Notebook: antibody substitutions against a HicB-like antitoxin domain

The most distinctive feature of this site is a loop tyrosine just ahead of a short strand, a broad ring that several parts of an antibody can cover at once. It belongs to a HicB-like antitoxin domain from Acidobacteriota, the target throughout. The binder is an antibody Fv, a heavy and a light variable domain, numbered here sequentially along each chain.

Target sequence: MTLYSYPITVEREGKRYYAYSDDFPGVYGLGKSIEQAKKSILEAMRLYIQHCRKKGKPVPATRTVYAETVTLAMD

Starting design: VH: QVQLQQSGAEVKKPGESLKISCKGSGYSFTFSFVGWVRQMPGKGLEWMGIILPIRGFIRYSPSFQGQVTISADKSISTAYMQWSSLKASDTAMYYCARLSSDEDGGYVLFFDQSMAIWGQGTMVTVSS VL: DIQMTQSPSTLSASVGDRVTITCRASQSIGDEMAWYQQKPGKAPKLLIYQFSKLHSGVPSRFSGSESGTEFTLTISSLQPDDFATYYCQQSGPNFITFGQGTKLEIK

Structure prediction before any mutation:
């Protein structure tokens, strides 16, 4: 079993959410909720990795980051 | 229901600019790749490039990189192809197509590319 | 880059024949492959995707298969409506490639 770790971002577009990772260009997860978009991109990333392995292409390097959303109150 | 409607035929002279359009309806334009395919008279199909409108992700075929510009306006569900200076060798039929997979369960993958929905084509004729 | 070689370039056959069109990748790709039918003056029509899955509305006489770097489209019993040019398409992480086409002529 090989573990892969990548940061993802989830954003809202209209009534839907989409998830993406800079390490996986052209790969998006979609959903009606943040959780659905997260599940969606995980499946897409698995398929992308399987494709890279079959083609002999490098799998994106594992990248663990710390990130958070900060909120500022301004007047 | 799902449709791609392309702009009308064009007759141009070498050196002129041109922008052709492909309007999608009946589906989520913003989250679907739009691909462009050239077919020169009597010849086969040539992939030119794709765009995913949501973040402006674009990929060109190496043969067309620098030759054309692909763009989209998601507010009107329209994709475009532009030439800054047409050549006689640009005479061809140009198709747009929606790229999709049957595993359209809420994700988008570039390499899972089948073109189930095609526009009607735009004939471009470039002659002196 | 991966090149797609489609054979034959032209195929003549009679109604009822079993016909096979082959598309070969220059390298093993192990990936997505689609087949299209195009009639004169019309946009291409998707027949087969993901090597062997029939697109909705495509007659069951069409089938696709793979073996190594070779991919085949088979029409089990040729019908008059099957006169057309056929294209294979391969997709990869960065590019899409079409075969050069096979013109199927009905005797």
């Amino acid at each position: 079993m090989t573990l892969y770790s990548y940061p993802i971002t989830v954003e809202r577009e209209g009534k839907r959410y989409y998830a993406y990772s800079d390490d996986f260009p052209g790969v998006y997860g979609l959903g009606k909720s943040i959780e659905q978009a997260k599940k969606s991109i995980l499946e897409a990333m698995r398929l992308y990795i399987q494709h890279c392995r079959k083609k002999g292409k490098p799998v994106p390097a594992t990248r663990t980051v710390y990130a958070e959303t900060v909120t500022l109150a301004m007047d | 229901q799902v449709q791609l409607q392309q702009s009308g035929a064009e007759v141009k002279k070498p050196g002129e600019s041109l922008k052709i359009s492909c309007k999608g309806s009946g589906y989520s334009f913003t989250f679907s790749f739009v691909g462009w395919v050239r077919q020169m008279p009597g010849k086969g199909l040539e992939w030119m490039g794709i765009i995913l409108p949501i973040r402006g992700f674009i990929r060109y075929s190496p043969s067309f990189q620098g030759q054309v510009t692909i763009s989209a306006d998601k507010s009107i569900s329209t994709a475009y192809m532009q030439w800054s200076s047409l050549k006689a060798s640009d005479t061809a039929m140009y198709y747009c197509a929606r790229l999709s997979s049957d595993e359209d369960g809420g994700y988008v993958l570039f390499f899972d590319q089948s073109m189930a929905i095609w526009g009607q084509g735009t004939m471009v004729t470039v002659s002196s | 880059d991966i090149q797609m070689t489609q054979s034959p370039s032209t195929l003549s056959a009679s109604v009822g024949d079993r016909v096979t069109i082959t598309c070969r990748a220059s390298q093993s790709i192990g990936d997505e492959m689609a087949w299209y039918q195009q009639k004169p003056g019309k946009a291409p029509k998707l027949l087969i995707y993901q090597f062997s899955k029939l697109h909705s509305g495509v007659p069951s006489r069409f089938s696709g298969s793979e073996s190594g770097t070779e991919f085949t489209l088979t029409i089990s019993s040729l019908q008059p409506d099957d006169f057309a040019t056929y294209y294979c398409q391969q997709s990869g992480p960065n590019f899409i490639t079409f075969g050069q086409g096979t013109k199927l002529e009905i005797k």

That tyrosine is the target's Y28. In the starting design, heavy L52, I54, R55 and V108 all lay against it. Around it, heavy F31 and I54 met E13 and Y18 on the strands, F57 covered P25 and G26, and heavy Y107, L109 and F111 ran along the helix from E43 to H51. The structures and the binding outcomes alike are computer estimates based on predicted interfaces; none has been measured.

Step 1 paired two heavy substitutions: L to F at position 52 and V to I at position 108. Both old residues lay on the target's Y28, and V108 also shared a backbone-to-backbone hydrogen bond with it. The pair was predicted to bind about equally well, so the baseline stayed. F52 kept to Y28, while I108 kept the hydrogen bond and also reached L30. These are modest changes among nonpolar side chains, which may be why little moved.

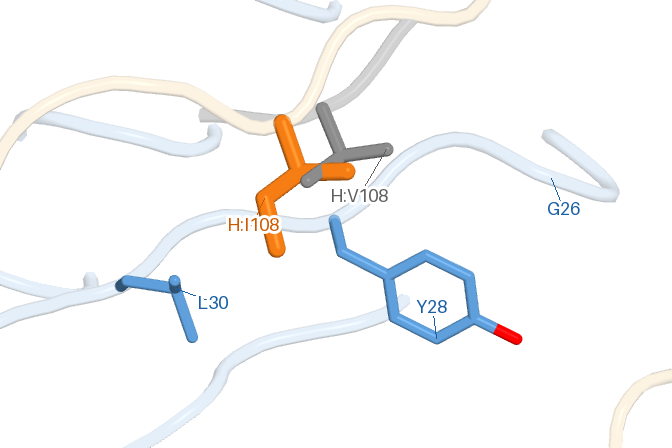
Close-up of heavy V to I at position 108, old side chain gray and new one orange, with target residues G26, Y28 and L30 in blue. The close-ups each come from a single predicted structure, whose polar contacts are dashed; the description keeps to bonds found in a majority of the models.

Step 2 combined heavy F to N at position 110 with light G to E at position 30. The old F110 only grazed the target's G26, and light G30 only grazed K54. No real difference in binding was predicted, and the baseline was kept. N110 formed a hydrogen bond to the backbone of P25 and rested on G26; light E30 lightly touched H51, K55 and K57, and light D31 gained a salt bridge with K57. Contacts from heavy F57 to G26 and light P93 to H51 disappeared, so gains and losses may have offset each other.

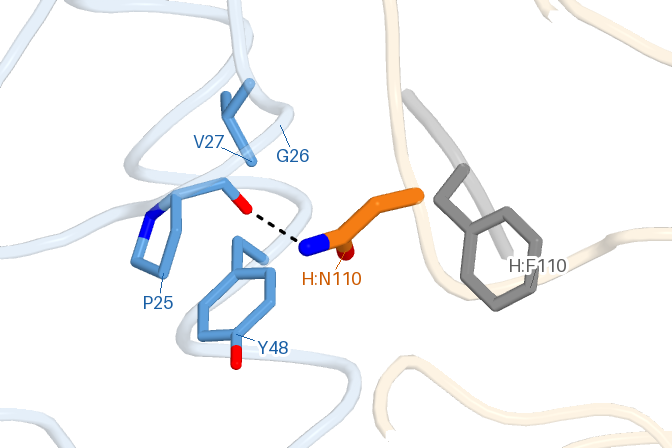
Close-up of heavy F to N at position 110, with target residues P25, G26, V27 and Y48.

Step 3 made heavy R to I at position 55 and heavy F to V at position 111. R55 had a salt bridge with the target's E11 and lay across Y18, Y20 and Y28; F111 sat against Y48 and H51. This version was predicted to bind worse and was dropped. The model gave no trustworthy placement, so new contacts cannot be read. Isoleucine carries no charge to pair with E11, a plausible part of the loss.

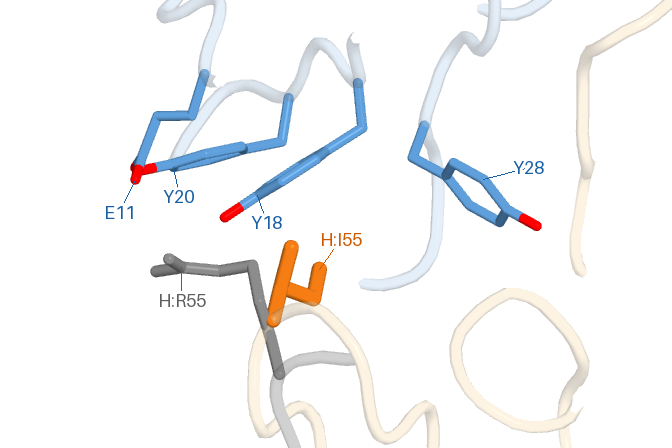
Close-up of heavy R to I at position 55, with target residues E11, Y18, Y20 and Y28.

Step 4 changed heavy F to I at position 33 and heavy Y to N at position 107. F33 covered the target's G26, while Y107 lay on E43, A44 and L47. Predicted binding was worse, and the baseline remained. Again the placement was too uncertain to interpret. Both substitutions removed an aromatic ring, which may have left less surface to cover the target.

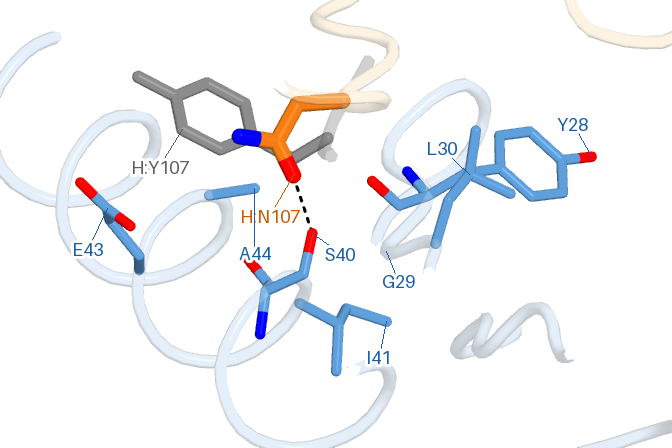
Close-up of heavy Y to N at position 107, with target residues Y28, G29, L30, S40, I41, E43 and A44.

Step 5 joined heavy F to L at position 31 with heavy L to F at position 52. F31 had touched the target's E13, Y18 and L30, and L52 had touched Y28. The pair was predicted to bind better and became the new baseline. L31 kept its neighbors and added R16; F52 stayed on Y28, now joined there by F33. Heavy T30 gained a hydrogen bond to E13 and V108 reached L30, though K74 lost its salt bridge with E13. The aromatic F52 may suit the ring of Y28, but the pair does not show which substitution helped.

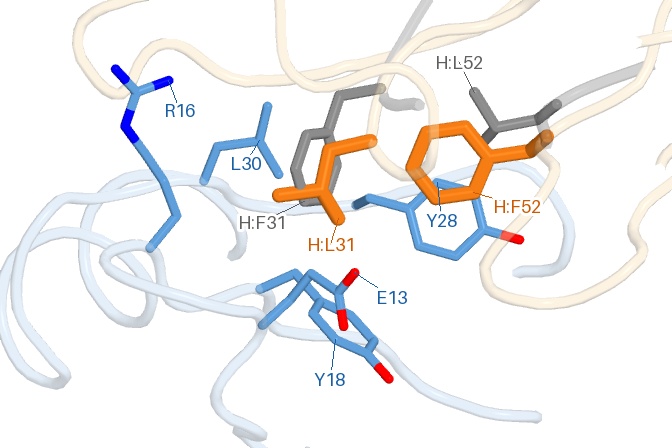
Close-up of heavy F to L at position 31 and L to F at position 52, with target residues E13, R16, Y18, Y28 and L30.

Step 6 tried heavy I to W at position 54 and heavy F to L at position 57. I54 rested on the target's E13 and Y18, F57 on P25 and G26. It was predicted to bind far worse, and the baseline held. No dependable placement emerged. Tryptophan is much bulkier than isoleucine and may not have fitted the same space.

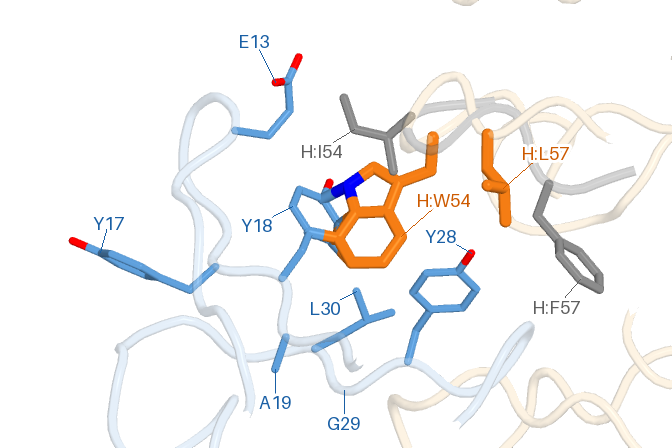
Close-up of heavy I to W at position 54 and F to L at position 57, with target residues E13, Y17, Y18, A19, Y28, G29 and L30.

Step 7 put heavy F to H at position 52 beside light S to V at position 28. F52 lay on the target's Y28; light S28 made a hydrogen bond to K55 through its own backbone. The outcome was predicted to be worse, leaving the baseline unchanged. H52 still covered Y28, and I54 now touched it too, but F33 no longer did. Light V28 rested on K55 without the hydrogen bond, perhaps a poor exchange beside a charged lysine.

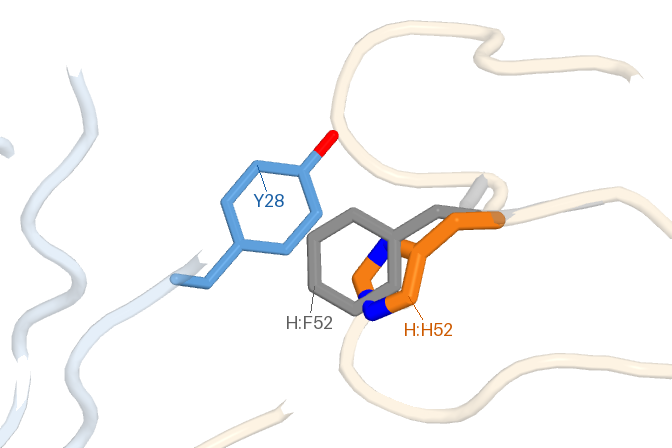
Close-up of heavy F to H at position 52, with target residue Y28.

Step 8 returned heavy L to F at position 31 and added heavy F to E at position 111. L31 touched the target's E13, R16, Y18 and L30; F111 touched Y48 and H51. Binding was predicted to be far worse, so neither was kept. F31 met the same four residues, but E111 had no lasting contact, and T30 lost its hydrogen bond to E13. A charged, ringless side chain probably could not replace F111 against Y48.

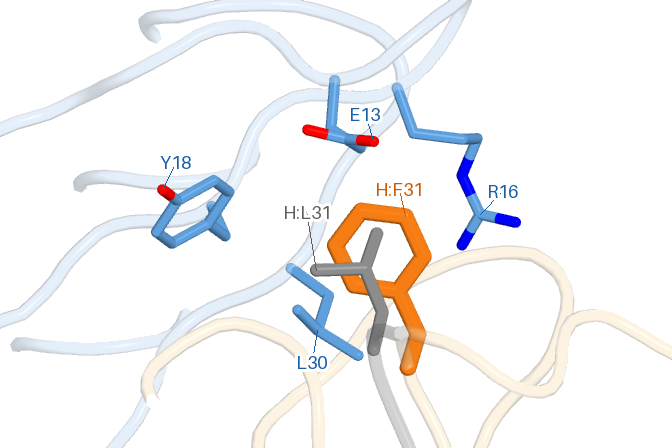
Close-up of heavy L to F at position 31, with target residues E13, R16, Y18 and L30.

Step 9 introduced a tyrosine on each chain: heavy S to Y at position 32 and light E to Y at position 32. Neither old residue held the target steadily. This design was predicted to bind better and replaced the baseline. Heavy Y32 made a hydrogen bond to the target's R16 and lay on L30, while light Y32 only brushed L47. F111 reached L47 and light P93 reached Y48, though Y107 left E43, A44 and L47. Tyrosine offers both a polar group and a ring, which may suit the mix of R16 and L30.

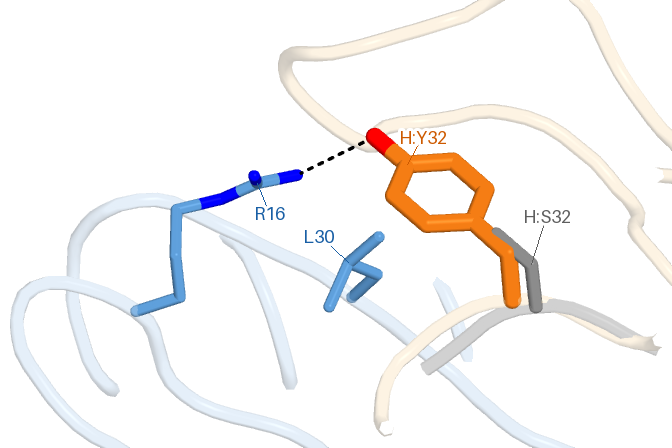
Close-up of heavy S to Y at position 32, with target residues R16 and L30.

Step 10 set heavy I to G at position 54 and heavy R to Q at position 59. I54 lay on the target's E13 and Y18; R59 just met P25. Far worse binding was predicted, and the baseline stood. G54 scarcely touched Y18, and Q59 held nothing. Glycine has no side chain to fill the space isoleucine had occupied, a likely contributor.

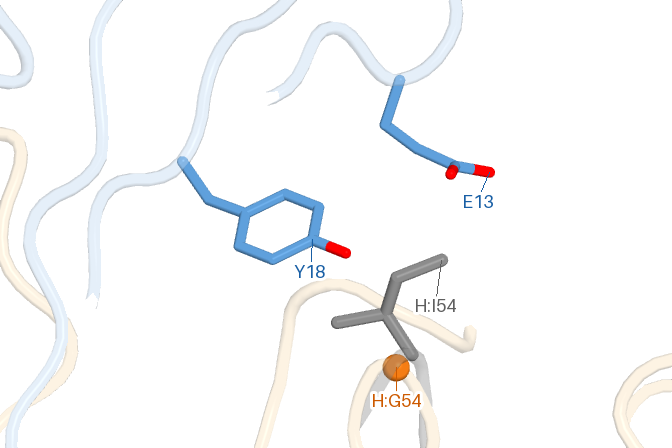
Close-up of heavy I to G at position 54, with target residues E13 and Y18.

Step 11 placed heavy T to Y at position 30 next to heavy L to F at position 31. T30 had a hydrogen bond to the target's E13, and L31 met E13, R16, Y18 and L30. The pair was predicted to bind far worse and was set aside. Y30 lay against E13 without that bond, F31 touched the same residues as L31, and L109 gained A44. These contacts do not explain so large a drop.

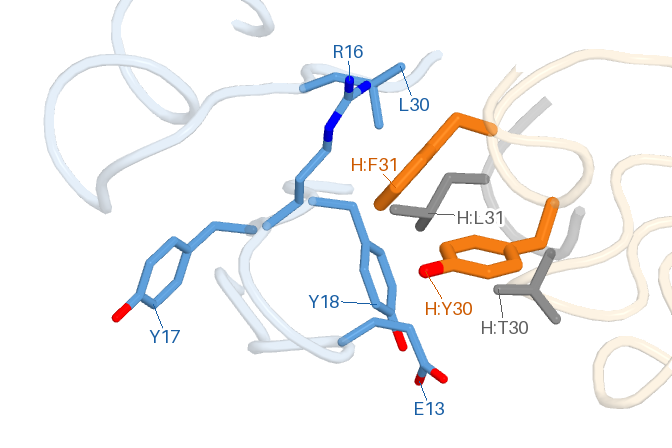
Close-up of heavy L to F at position 31 and T to Y at position 30, with target residues E13, R16, Y17, Y18 and L30.

Step 12 tested heavy L to H at position 31 with light Y to I at position 32. L31 spanned the target's E13, R16, Y18 and L30; light Y32 just met L47. Prediction put it far worse than the baseline, which was retained. H31 formed a hydrogen bond to the backbone of E13 and touched R16, but lost Y18 and L30. Light I32 had no steady contact, light I29 settled on K55, and T30 lost its bond to E13. Histidine's greater polarity may suit L30 less well than leucine does.

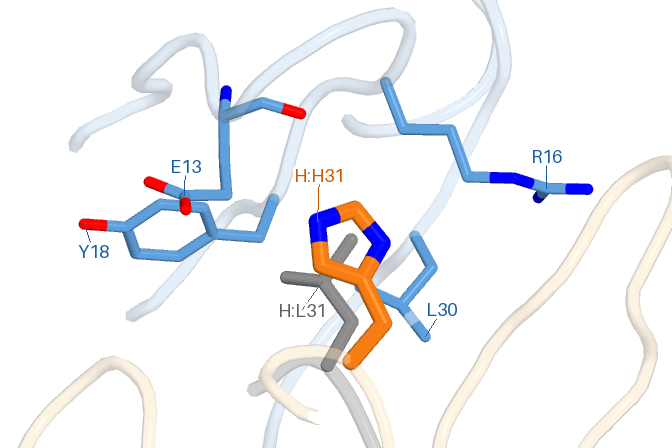
Close-up of heavy L to H at position 31, with target residues E13, R16, Y18 and L30.

Step 13 brought in threonine twice, as heavy S to T at position 28 and light I to T at position 29. Heavy S28 grazed the target's R16, and light I29 grazed K54 and K55. The result was predicted to bind better, setting a new baseline. Heavy T28 now grazed E13, and light T29 made a backbone hydrogen bond to H51. The backbones of G106 and V108 gained hydrogen bonds to R16 and L30, and L109 gained A44; T30 lost its bond to E13, and light P93 left Y48 and H51. Threonine, more polar than isoleucine, may sit more easily near the lysines.

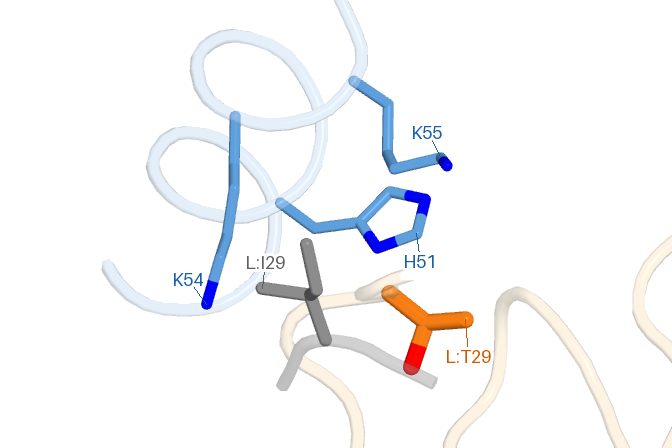
Close-up of light I to T at position 29, with target residues H51, K54 and K55.

Step 14 took heavy Y to H at position 32 and light N to S at position 94. Heavy Y32 held the target's R16 by a hydrogen bond and covered L30; light N94 both bonded to and lay on H51. The pair was predicted to bind worse, and the baseline was unchanged. H32 found no steady partner, and S94 only skimmed H51 and K55. E103 formed a salt bridge and a backbone hydrogen bond with R16, and T30 regained E13, but G106 lost R16 and Y107 left Q36 and K39. The smaller S94 may simply reach less of H51.

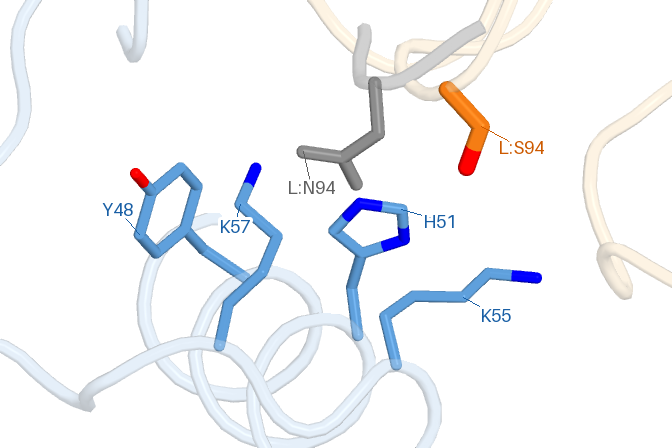
Close-up of light N to S at position 94, with target residues Y48, H51, K55 and K57.

Step 15 made heavy F to T at position 57 and light G to N at position 30. F57 covered the target's P25, G26 and Y28; light G30 grazed K54. It was predicted to bind far worse and went no further. The antibody shifted on the target: T57 barely met Y28, though light N30 lay on K54. T30 regained E13 and G106 bonded to L30 and S40, while Y32 and G106 lost R16 and R55 left Y18. Threonine is smaller than phenylalanine and has no ring, so it probably covered this loop poorly.

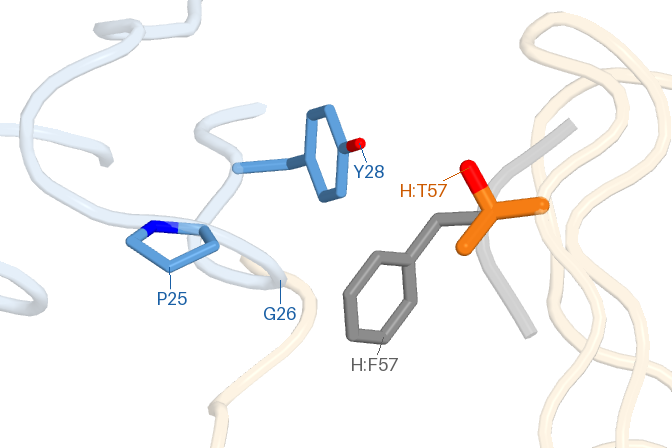
Close-up of heavy F to T at position 57, with target residues P25, G26 and Y28.

Step 16 altered heavy G to A at position 106 and heavy L to W at position 109. G106 had a backbone hydrogen bond to the target's R16, and L109 lay on E43, A44 and L47. Far worse binding was predicted, with no change to the baseline. The pose moved: A106 just touched S40, W109 went to Y28, and F110 met V27 and Y48. T30 regained E13, but Y32 lost R16 and Y107 lost Q36 and K39. Tryptophan may be too large for leucine's place on the helix.

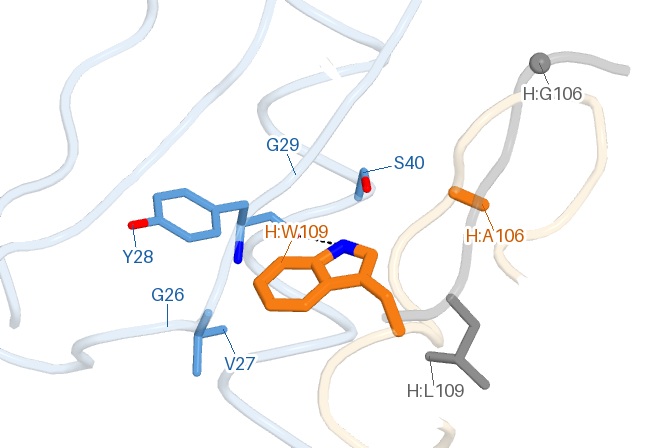
Close-up of heavy L to W at position 109 and G to A at position 106, the old binder laid onto the new pose, with target residues G26, V27, Y28, G29 and S40.

Step 17 replaced heavy L with P at position 31 and heavy Y with F at position 107. L31 met the target's E13, R16, Y18 and L30; Y107 lay on Q36, K39 and S40. This too was predicted to bind far worse, and the baseline was kept. P31 touched only E13, and F107 merely grazed S40 and E43. T30 regained E13, while G106 lost R16, V108 lost its bond to L30, and L109 left E43. Phenylalanine lacks tyrosine's polar group, perhaps a drawback among polar helix residues.

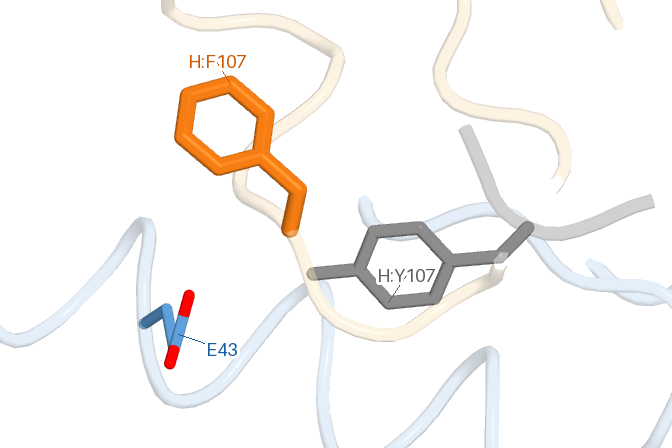
Close-up of heavy Y to F at position 107, the old binder laid onto the new pose, with target residue E43.

The overall best was the design from step 13, predicted to bind far better than the start. It carries heavy T28, L31, Y32 and F52, and light T29 and Y32.

Final design: VH: QVQLQQSGAEVKKPGESLKISCKGSGYTFTLYFVGWVRQMPGKGLEWMGIIFPIRGFIRYSPSFQGQVTISADKSISTAYMQWSSLKASDTAMYYCARLSSDEDGGYVLFFDQSMAIWGQGTMVTVSS VL: DIQMTQSPSTLSASVGDRVTITCRASQSTGDYMAWYQQKPGKAPKLLIYQFSKLHSGVPSRFSGSESGTEFTLTISSLQPDDFATYYCQQSGPNFITFGQGTKLEIK

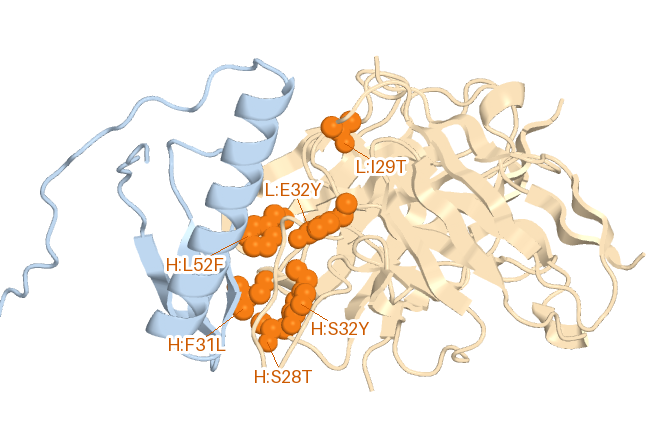
The whole final complex, target pale blue and binder pale orange, with the side chains that differ from the start shown as orange spheres.

Taken together, the predictions favor a binder that surrounds the target's Y28 with nonpolar and aromatic side chains while meeting the charged residues beside it with polar groups. Because every step changed two residues, each lesson about a single position is tentative. At heavy 52, phenylalanine on Y28 looks suitable, and histidine came with a loss. Heavy 57 seems to want a phenylalanine over P25, G26 and Y28; leucine and threonine both accompanied large losses. Heavy 54 favors a mid-sized nonpolar side chain against E13 and Y18, neither as bulky as tryptophan nor as bare as glycine. Heavy R55, lying across Y18, Y20 and Y28, is best left as arginine.

At heavy 31, leucine is favored over phenylalanine, histidine and proline, although the contacts do not show why phenylalanine fared less well. Heavy 32 suits tyrosine, which can bond to R16 and cover L30. Along the helix, the predictions favor tyrosine at heavy 107, leucine at 109 and phenylalanine at 111, and advise against a charge at 111 or extra bulk at 109. On the light chain, they favor threonine at 29, tyrosine at 32 and asparagine at 94, near L47, H51 and the lysines.